# Interface mutations in a nanobody modelled against a phage GP46 family protein

The target is a phage GP46 family protein from Brevibacillus, and the sequence used may represent one domain of it. The binding site lies mainly on strands, where the target's nonpolar Phe92, Met95, Ala107, Ala109 and Ile117 sit near its acidic Glu111, Asp116 and Asp119. The binder is a 113-residue nanobody (VHH).

Target sequence: MDPIINYPSGYALNDTGNLKKWTTDKEKLRQRLMNRLIMRRGVAAIPGYGEAGSRLYLLNKEKPSQRERRSWEYVDEALQPEVEMGQITKVFQVMLNEKEMGKYTLAVAVELPDGDILDLEVPNVGT

Starting nanobody: DVQLQASGGGSVQAGGSLRLSCVASQNISTFKQLGWYRQVPGSQRERVALIFLDYIDYAGSVEGRFTISRDNAKNSIYLQMNNLKPEDSAVYYCRAKSDSDYWGQGTQVTVSS

Here is the predicted structure of the unmutated complex.
Amino acid sequence: MDPIINYPSGYALNDTGNLKKWTTDKEKLRQRLMNRLIMRRGVAAIPGYGEAGSRLYLLNKEKPSQRERRSWEYVDEALQPEVEMGQITKVFQVMLNEKEMGKYTLAVAVELPDGDILDLEVPNVGT
Amino acid sequence: DVQLQASGGGSVQAGGSLRLSCVASQNISTFKQLGWYRQVPGSQRERVALIFLDYIDYAGSVEGRFTISRDNAKNSIYLQMNNLKPEDSAVYYCRAKSDSDYWGQGTQVTVSS
């Protein structure tokens, strides 16, 4: 399988390894959602799109018993502008996986207006 | 690269049951999304059932009647459909998605009144 180089690069390869010049609307959306989750909240605001970024960097400071609930909260917060603009319908699922002590990977799925599920994997959250 | 072969469709009376199978040519344990979708001619394809990692979700119209499952050893995804209704008639497609998005060829389900 040819790699897709769009995290966080903003472009992708097709199935034959050639640079994909026409990133689909769903891939552009995926990249924007990824950026909203990776960026630290409070660093930048995008006019018309609400406050950018997330508080996922705080997860290691949360009580262990609260981390799943907080991961949902921080993802909802970060992606709410996309819900308000009608780009996604809702956050469908958030799953927090601890790879090593204090190193989390976050699996996020969102529902799109056409009913499709778009999924993301956010590495190295919590720091 | 991944081939998905759907089977198990057919004709059945309302209230009956069918079990759909989807065999993948490669290991399915690496896919983030495994699902069943259906389409009636002239309509948009709709999601029926989804496994997202360990989370399972169903369309409201089939919840309680349909069960999605998988068998990693057989590289297979299943849809058990019980208490079938005429409105369940459609072509059913399986899907396996991670970085790449693969679809089966579809299997027809027809439910008579």

Numbering is sequential along each chain and follows no antibody scheme. All structures and outcomes here are computed, and none reflects a measured affinity.

In the starting model, the nanobody's CDR2 covers much of the nonpolar surface, while Gln33 in CDR1 hydrogen-bonds to the target. The nanobody's Lys32, Arg47, Arg95 and Lys97 form salt bridges with target Glu121, Glu111, Asp116 and Asp119, respectively. Each mutant is made from, and compared with, the baseline, meaning the best design so far.

## 1. S98W in CDR3

S98W is predicted to impair binding severely. The nanobody's Ser98 has no consistent contact with the target, and the tryptophan mutant cannot be placed reliably. The bulky ring may disturb CDR3, but the contacts offer no explanation. The starting design remains the baseline.

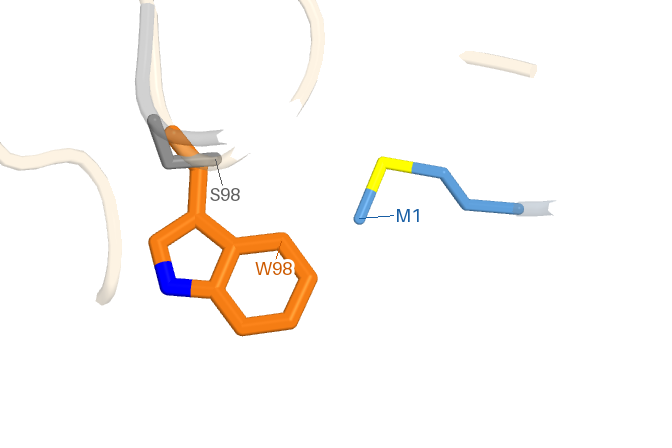
S98W near target Met1, with the mutant overlaid on the earlier pose, the old side chain in gray, the new one in orange and target residues in blue. The close-ups each come from a single predicted structure, whose polar contacts are dashed; the description keeps to bonds found in a majority of the models.

## 2. Y55R in CDR2

With Y55R, predicted affinity is much lower. The nanobody's Tyr55 rests against target Phe92 and Gln93. Arginine gives up Phe92, instead reaching target Met95, Glu68 (a salt bridge) and the Val94 backbone (a hydrogen bond). Elsewhere, nanobody Arg47 loses its hydrogen bond to target Gly115, and nanobody Phe52 leaves Met95. The new polar contacts apparently cannot compensate, and the mutation is dropped.

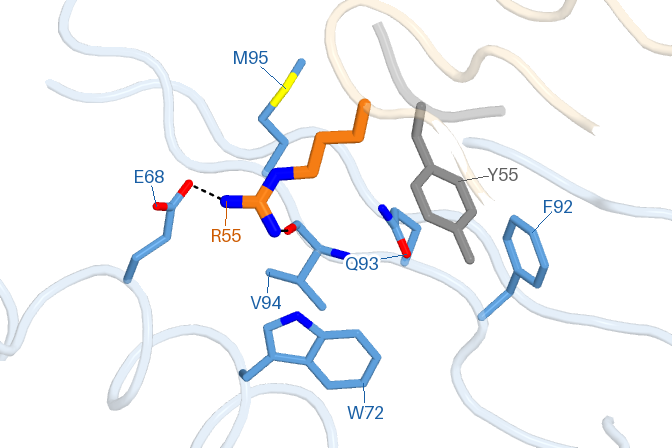
Y55R with target Glu68, Phe92, Gln93, Val94 and Met95.

## 3. D54I in CDR2

The modelled interface deteriorates sharply with D54I. The nanobody's Asp54 only grazes target Met95. Although isoleucine could in principle pack against methionine, the mutant has no dependable pose, so the baseline keeps aspartate.

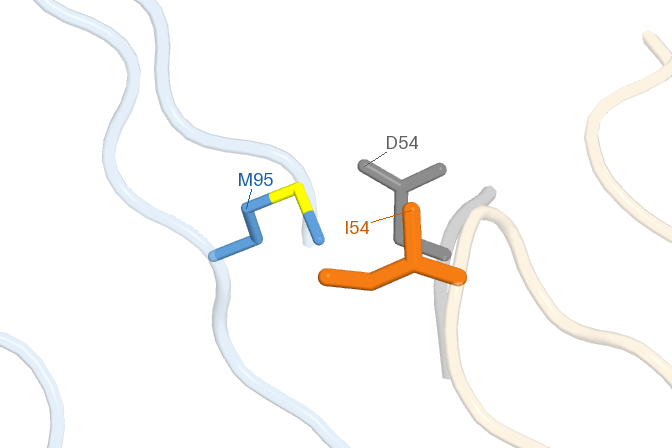
D54I beside target Met95.

## 4. Q33M in CDR1

Q33M is computed to be highly unfavorable and is discarded. The nanobody's Gln33 lies against target Ile117 and hydrogen-bonds to both its backbone and target Asp119. Methionine has similar reach but lacks the amide that makes these bonds, which may be why the mutant's placement is uncertain.

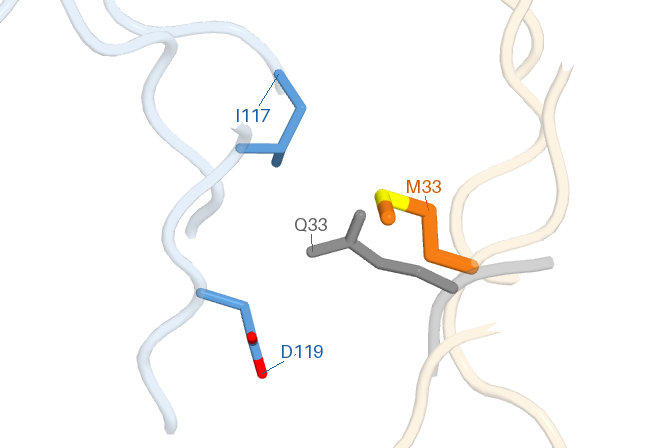
Q33M with target Ile117 and Asp119.

## 5. D54Y in CDR2

Predicted affinity is far lower for D54Y. An aromatic ring replaces the small acid at the edge of target Met95, and no credible binding arrangement emerges. As with isoleucine, extra nonpolar surface brings no evident benefit, and the baseline stands.

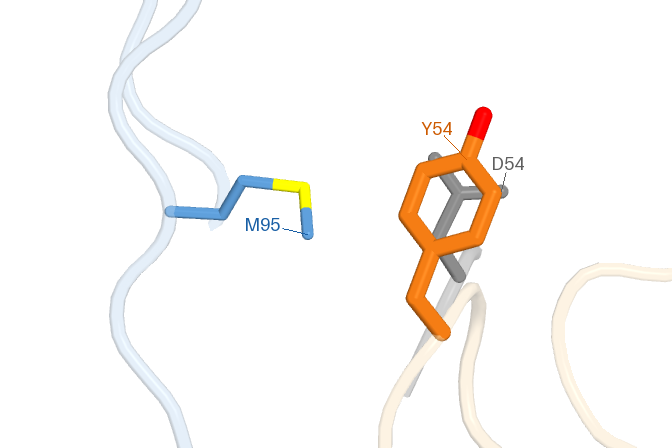
D54Y beside target Met95.

## 6. K97H in CDR3

K97H is predicted to impair binding. The salt bridge from nanobody Lys97 to target Asp119 becomes a hydrogen bond from histidine. This shorter, mostly neutral side chain probably complements the acid less well, so lysine stays.

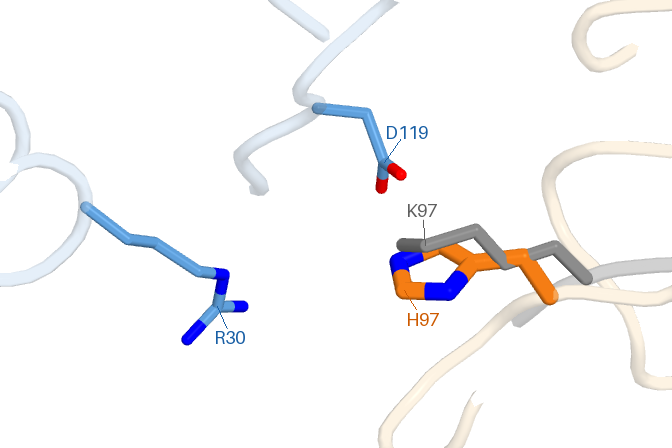
K97H with target Arg30 and Asp119.

## 7. Y55D in CDR2

Y55D is computed to be unfavorable. Aspartate hydrogen-bonds to target Gln93 but loses the tyrosine's packing on Phe92 and Gln93. The nanobody shifts, and its Phe52 loses contact with target Met95. Together with the arginine result, this suggests that a ring against Phe92 is worth more than an added polar bond. The mutation is not kept.

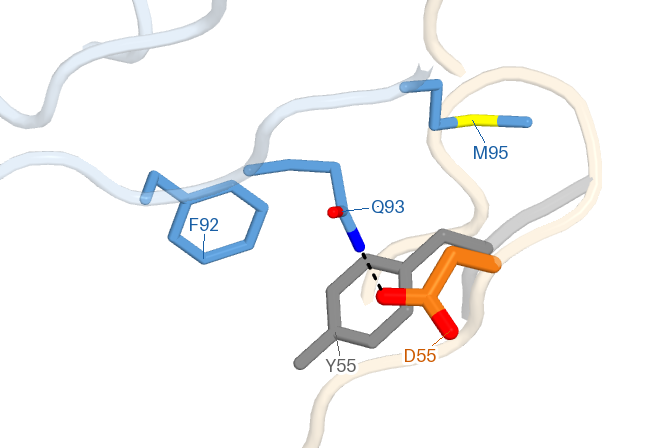
Y55D with target Phe92, Gln93 and Met95.

## 8. D57V in CDR2

For D57V, the modelled interface deteriorates greatly. The nanobody's Asp57 lies against target Phe92, seemingly a natural partner for valine, yet the mutant yields no trustworthy pose. The contacts do not account for this, and the baseline is unchanged.

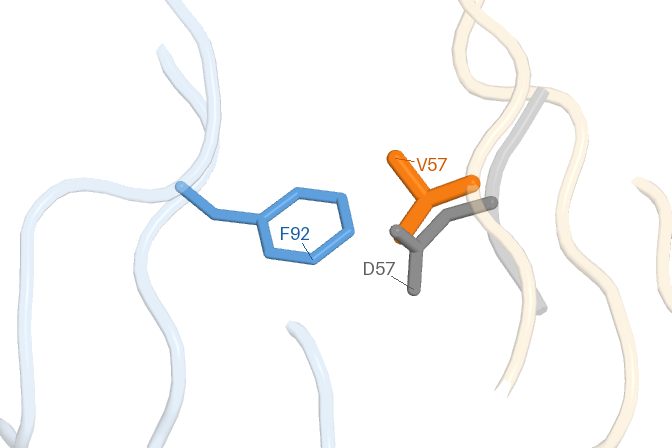
D57V beside target Phe92.

## 9. K97R in CDR3

Predicted affinity is lower with K97R. Arginine preserves the charge but loses the salt bridge to target Asp119 and sits close to the likewise positive target Arg30. The pose moves, bringing nanobody Lys32 and Gln33 against Asp119 and nanobody Phe52 against target Val108, while nanobody Arg47 loses its salt bridge to target Glu111. Side-chain shape therefore seems to matter alongside charge, and lysine is retained.

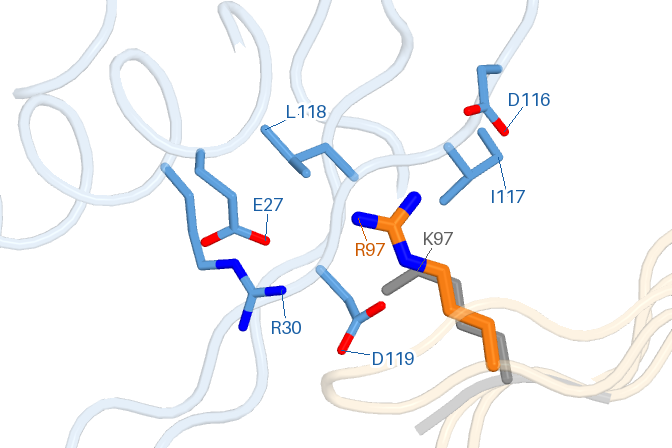
K97R with target Arg30, Asp116, Ile117 and Asp119.

## 10. D54M in CDR2

D54M is predicted to impair binding greatly and is set aside. Even flexible methionine, replacing the aspartate that brushes target Met95, leaves the pose unresolved. Isoleucine, tyrosine and methionine all add bulk and remove a negative charge, so aspartate's size, charge or influence on the loop may matter more than its marginal contact.

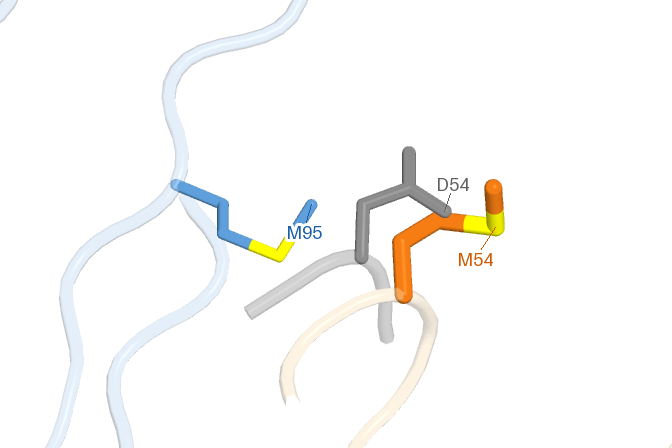
D54M beside target Met95.

## 11. F52W in CDR2

The modelled interface improves with F52W. The nanobody's Phe52 packs against target Gln93, Met95, Ala107, Ala109 and Asp119. Tryptophan keeps all of these, extends to target Val108 and adds a hydrogen bond to Asp119. Its larger ring and NH donor appear well suited to a nonpolar patch bordered by an acid. This mutant becomes the baseline.

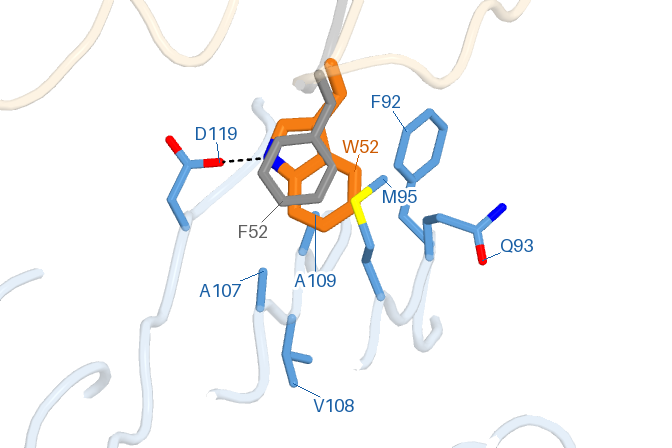
F52W with target Gln93, Met95, Ala107, Val108, Ala109 and Asp119.

## 12. L50T in CDR2

L50T, made on the F52W baseline, has much lower predicted affinity and is dropped. The nanobody's Leu50 spans target Phe92 and Ile117, whereas the smaller threonine only skims Ile117. Lost nonpolar packing plausibly drives the accompanying shift in pose. Nanobody Trp52 trades target Met95 for Phe92, nanobody Tyr55 leaves Phe92, and nanobody Gln33 loses its bond to target Asp119. The nanobody's Asp57 also approaches the like-charged target Glu111.

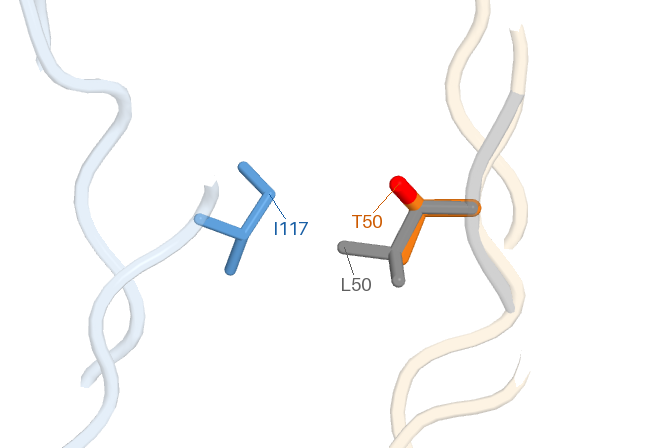
L50T beside target Ile117, with the old binder overlaid on the new pose.

## 13. Q33E in CDR1

Q33E is predicted to impair binding. Glutamate loses the glutamine's contacts with target Ile117 and Asp119 and places a negative charge near target Asp116. Neither glutamate nor methionine can donate a side-chain hydrogen bond, which points to the amide as the useful feature. The baseline keeps Gln33.

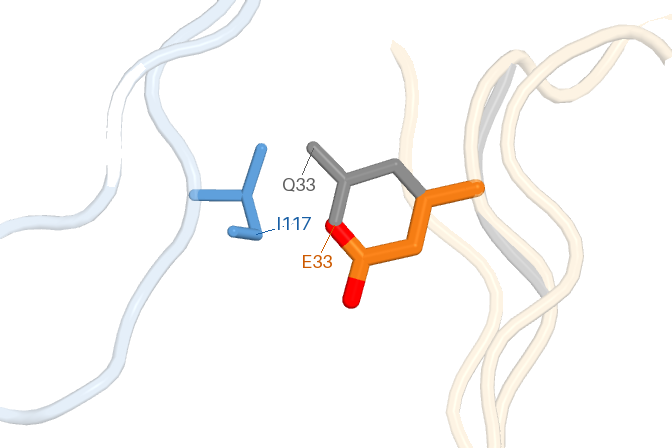
Q33E beside target Ile117, with the old binder overlaid on the new pose.

## 14. Y55H in CDR2

Y55H leaves predicted affinity about the same. Histidine preserves the tyrosine's packing on target Phe92 and Gln93 and adds a hydrogen bond to Gln93. Unlike arginine and aspartate, it retains an aromatic ring, which may explain why it is tolerated. Without a clear gain, tyrosine stays.

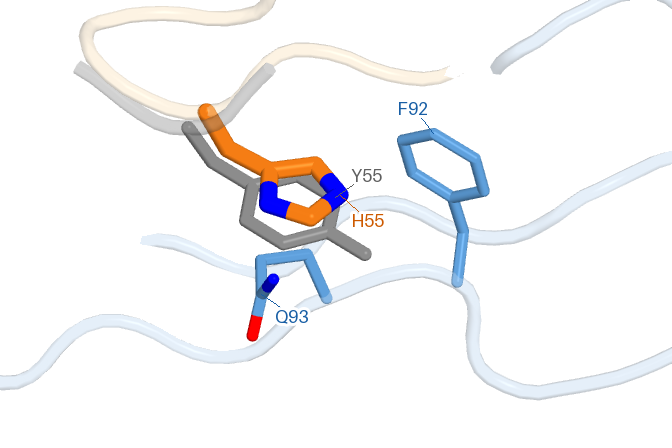
Y55H with target Phe92 and Gln93.

## 15. W52H in CDR2

W52H is computed to be strongly unfavorable. The nanobody's Trp52 covers the target from Gln93 and Met95 across to Asp119, and with histidine no convincing pose is found. Histidine can donate a hydrogen bond, but phenylalanine supports a pose without one, so a broad nonpolar ring seems to be the main requirement. Tryptophan is retained.

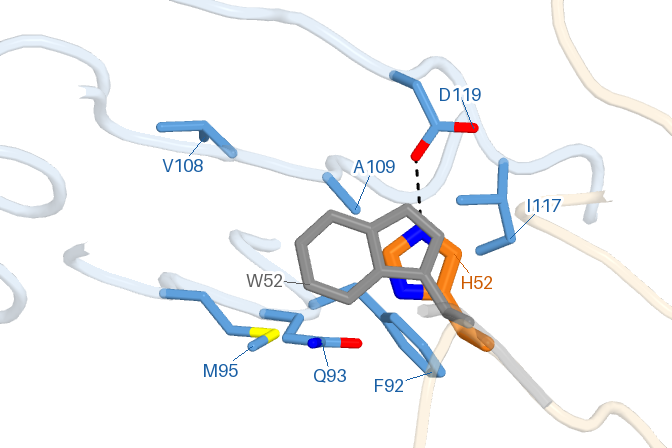
W52H with target Gln93, Met95, Val108, Ala109 and Asp119.

## 16. D57Y in CDR2

With D57Y, the modelled interface deteriorates. Tyrosine keeps the contact with target Phe92 and adds packing and a hydrogen bond at target Gln93. However, nanobody Tyr55 moves from Phe92 to target Met95, and nanobody Arg47 loses its salt bridge to target Glu111. Since valine also fares poorly, the aspartate may help organize its neighbors, and it stays in the baseline.

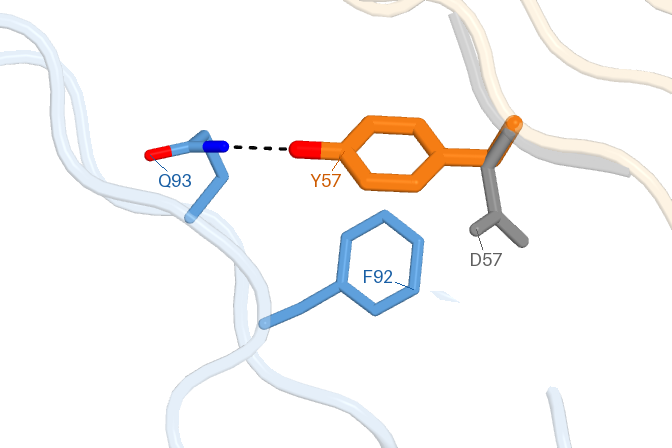
D57Y with target Phe92 and Gln93, with the old binder overlaid on the new pose.

## 17. K32R in CDR1

Predicted affinity is higher with K32R. In the current baseline, nanobody Lys32 packs against target Asp119, and arginine adds a salt bridge to that contact. This pairing apparently outweighs both the arginine's proximity to target Arg30 and the loss of the hydrogen bond from nanobody Gln33 to Asp119. K32R/F52W becomes the baseline.

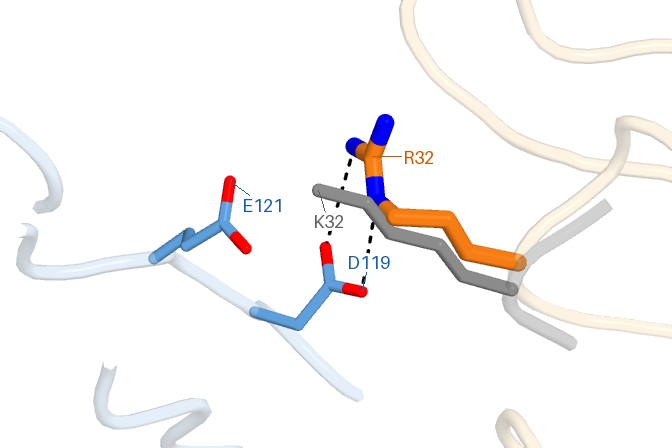
K32R with target Asp119 and Glu121.

## 18. Y55H in CDR2

On the K32R/F52W baseline, Y55H is computed to be roughly neutral. The nanobody's Tyr55 now touches target Met95 as well as Phe92 and Gln93. Histidine gives up Met95 but hydrogen-bonds to Gln93, an apparently even exchange, and tyrosine is kept.

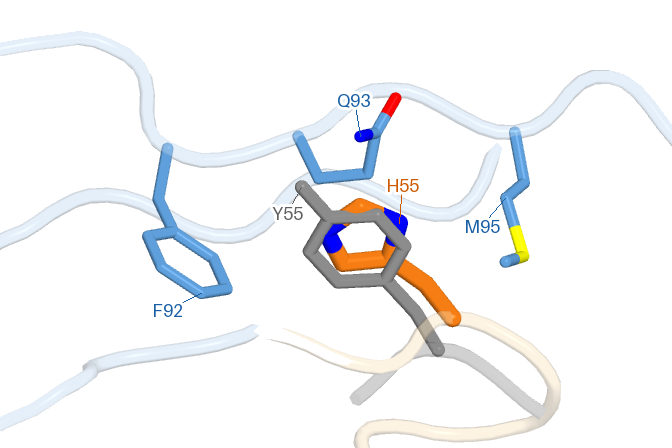
Y55H with target Phe92, Gln93 and Met95.

## The resulting design and what the target favors

The best design is K32R/F52W. Its predicted binding is far better than that of the starting nanobody, although confidence in the modelled interface is only moderate.

Final nanobody: DVQLQASGGGSVQAGGSLRLSCVASQNISTFRQLGWYRQVPGSQRERVALIWLDYIDYAGSVEGRFTISRDNAKNSIYLQMNNLKPEDSAVYYCRAKSDSDYWGQGTQVTVSS

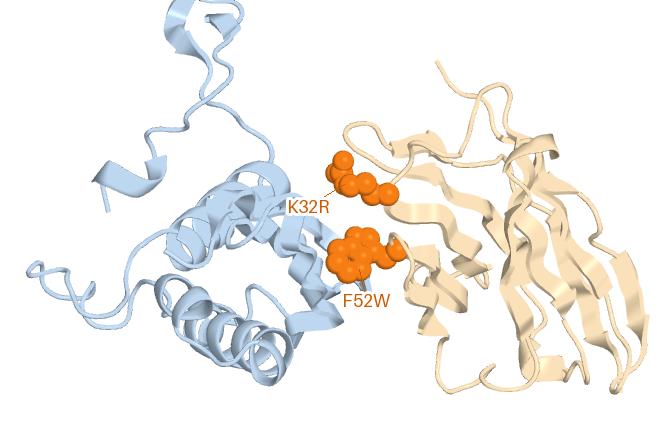
The final complex, with the target in pale blue, the nanobody in pale orange and the side chains changed by K32R/F52W as orange spheres.

On the target's nonpolar patch, the predictions favor a large aromatic side chain at nanobody position 52, preferably tryptophan, which also hydrogen-bonds to target Asp119. Around target Phe92, they favor leucine at nanobody position 50 and a ring, tyrosine or histidine, at 55.

Along the target's acidic edge, the favored partners are positive side chains and hydrogen-bond donors. Nanobody Arg32 pairs with target Asp119, and nanobody Gln33 bonds to the target Ile117 backbone. Nanobody Lys97, preferred over histidine and arginine, now also bonds to that backbone and joins nanobody Arg95 in pairing with target Asp116. The nanobody's framework Arg47 pairs with target Glu111, although neither it nor Arg95 is tested by mutation.

In the nanobody, the predictions argue against smaller, more polar side chains at 50 and 52, loss of the amide at 33, charged replacements at 55 and tryptophan at 98. They also favor keeping Asp54 and Asp57 over the less polar replacements tried, even though these aspartates sit beside nonpolar target residues.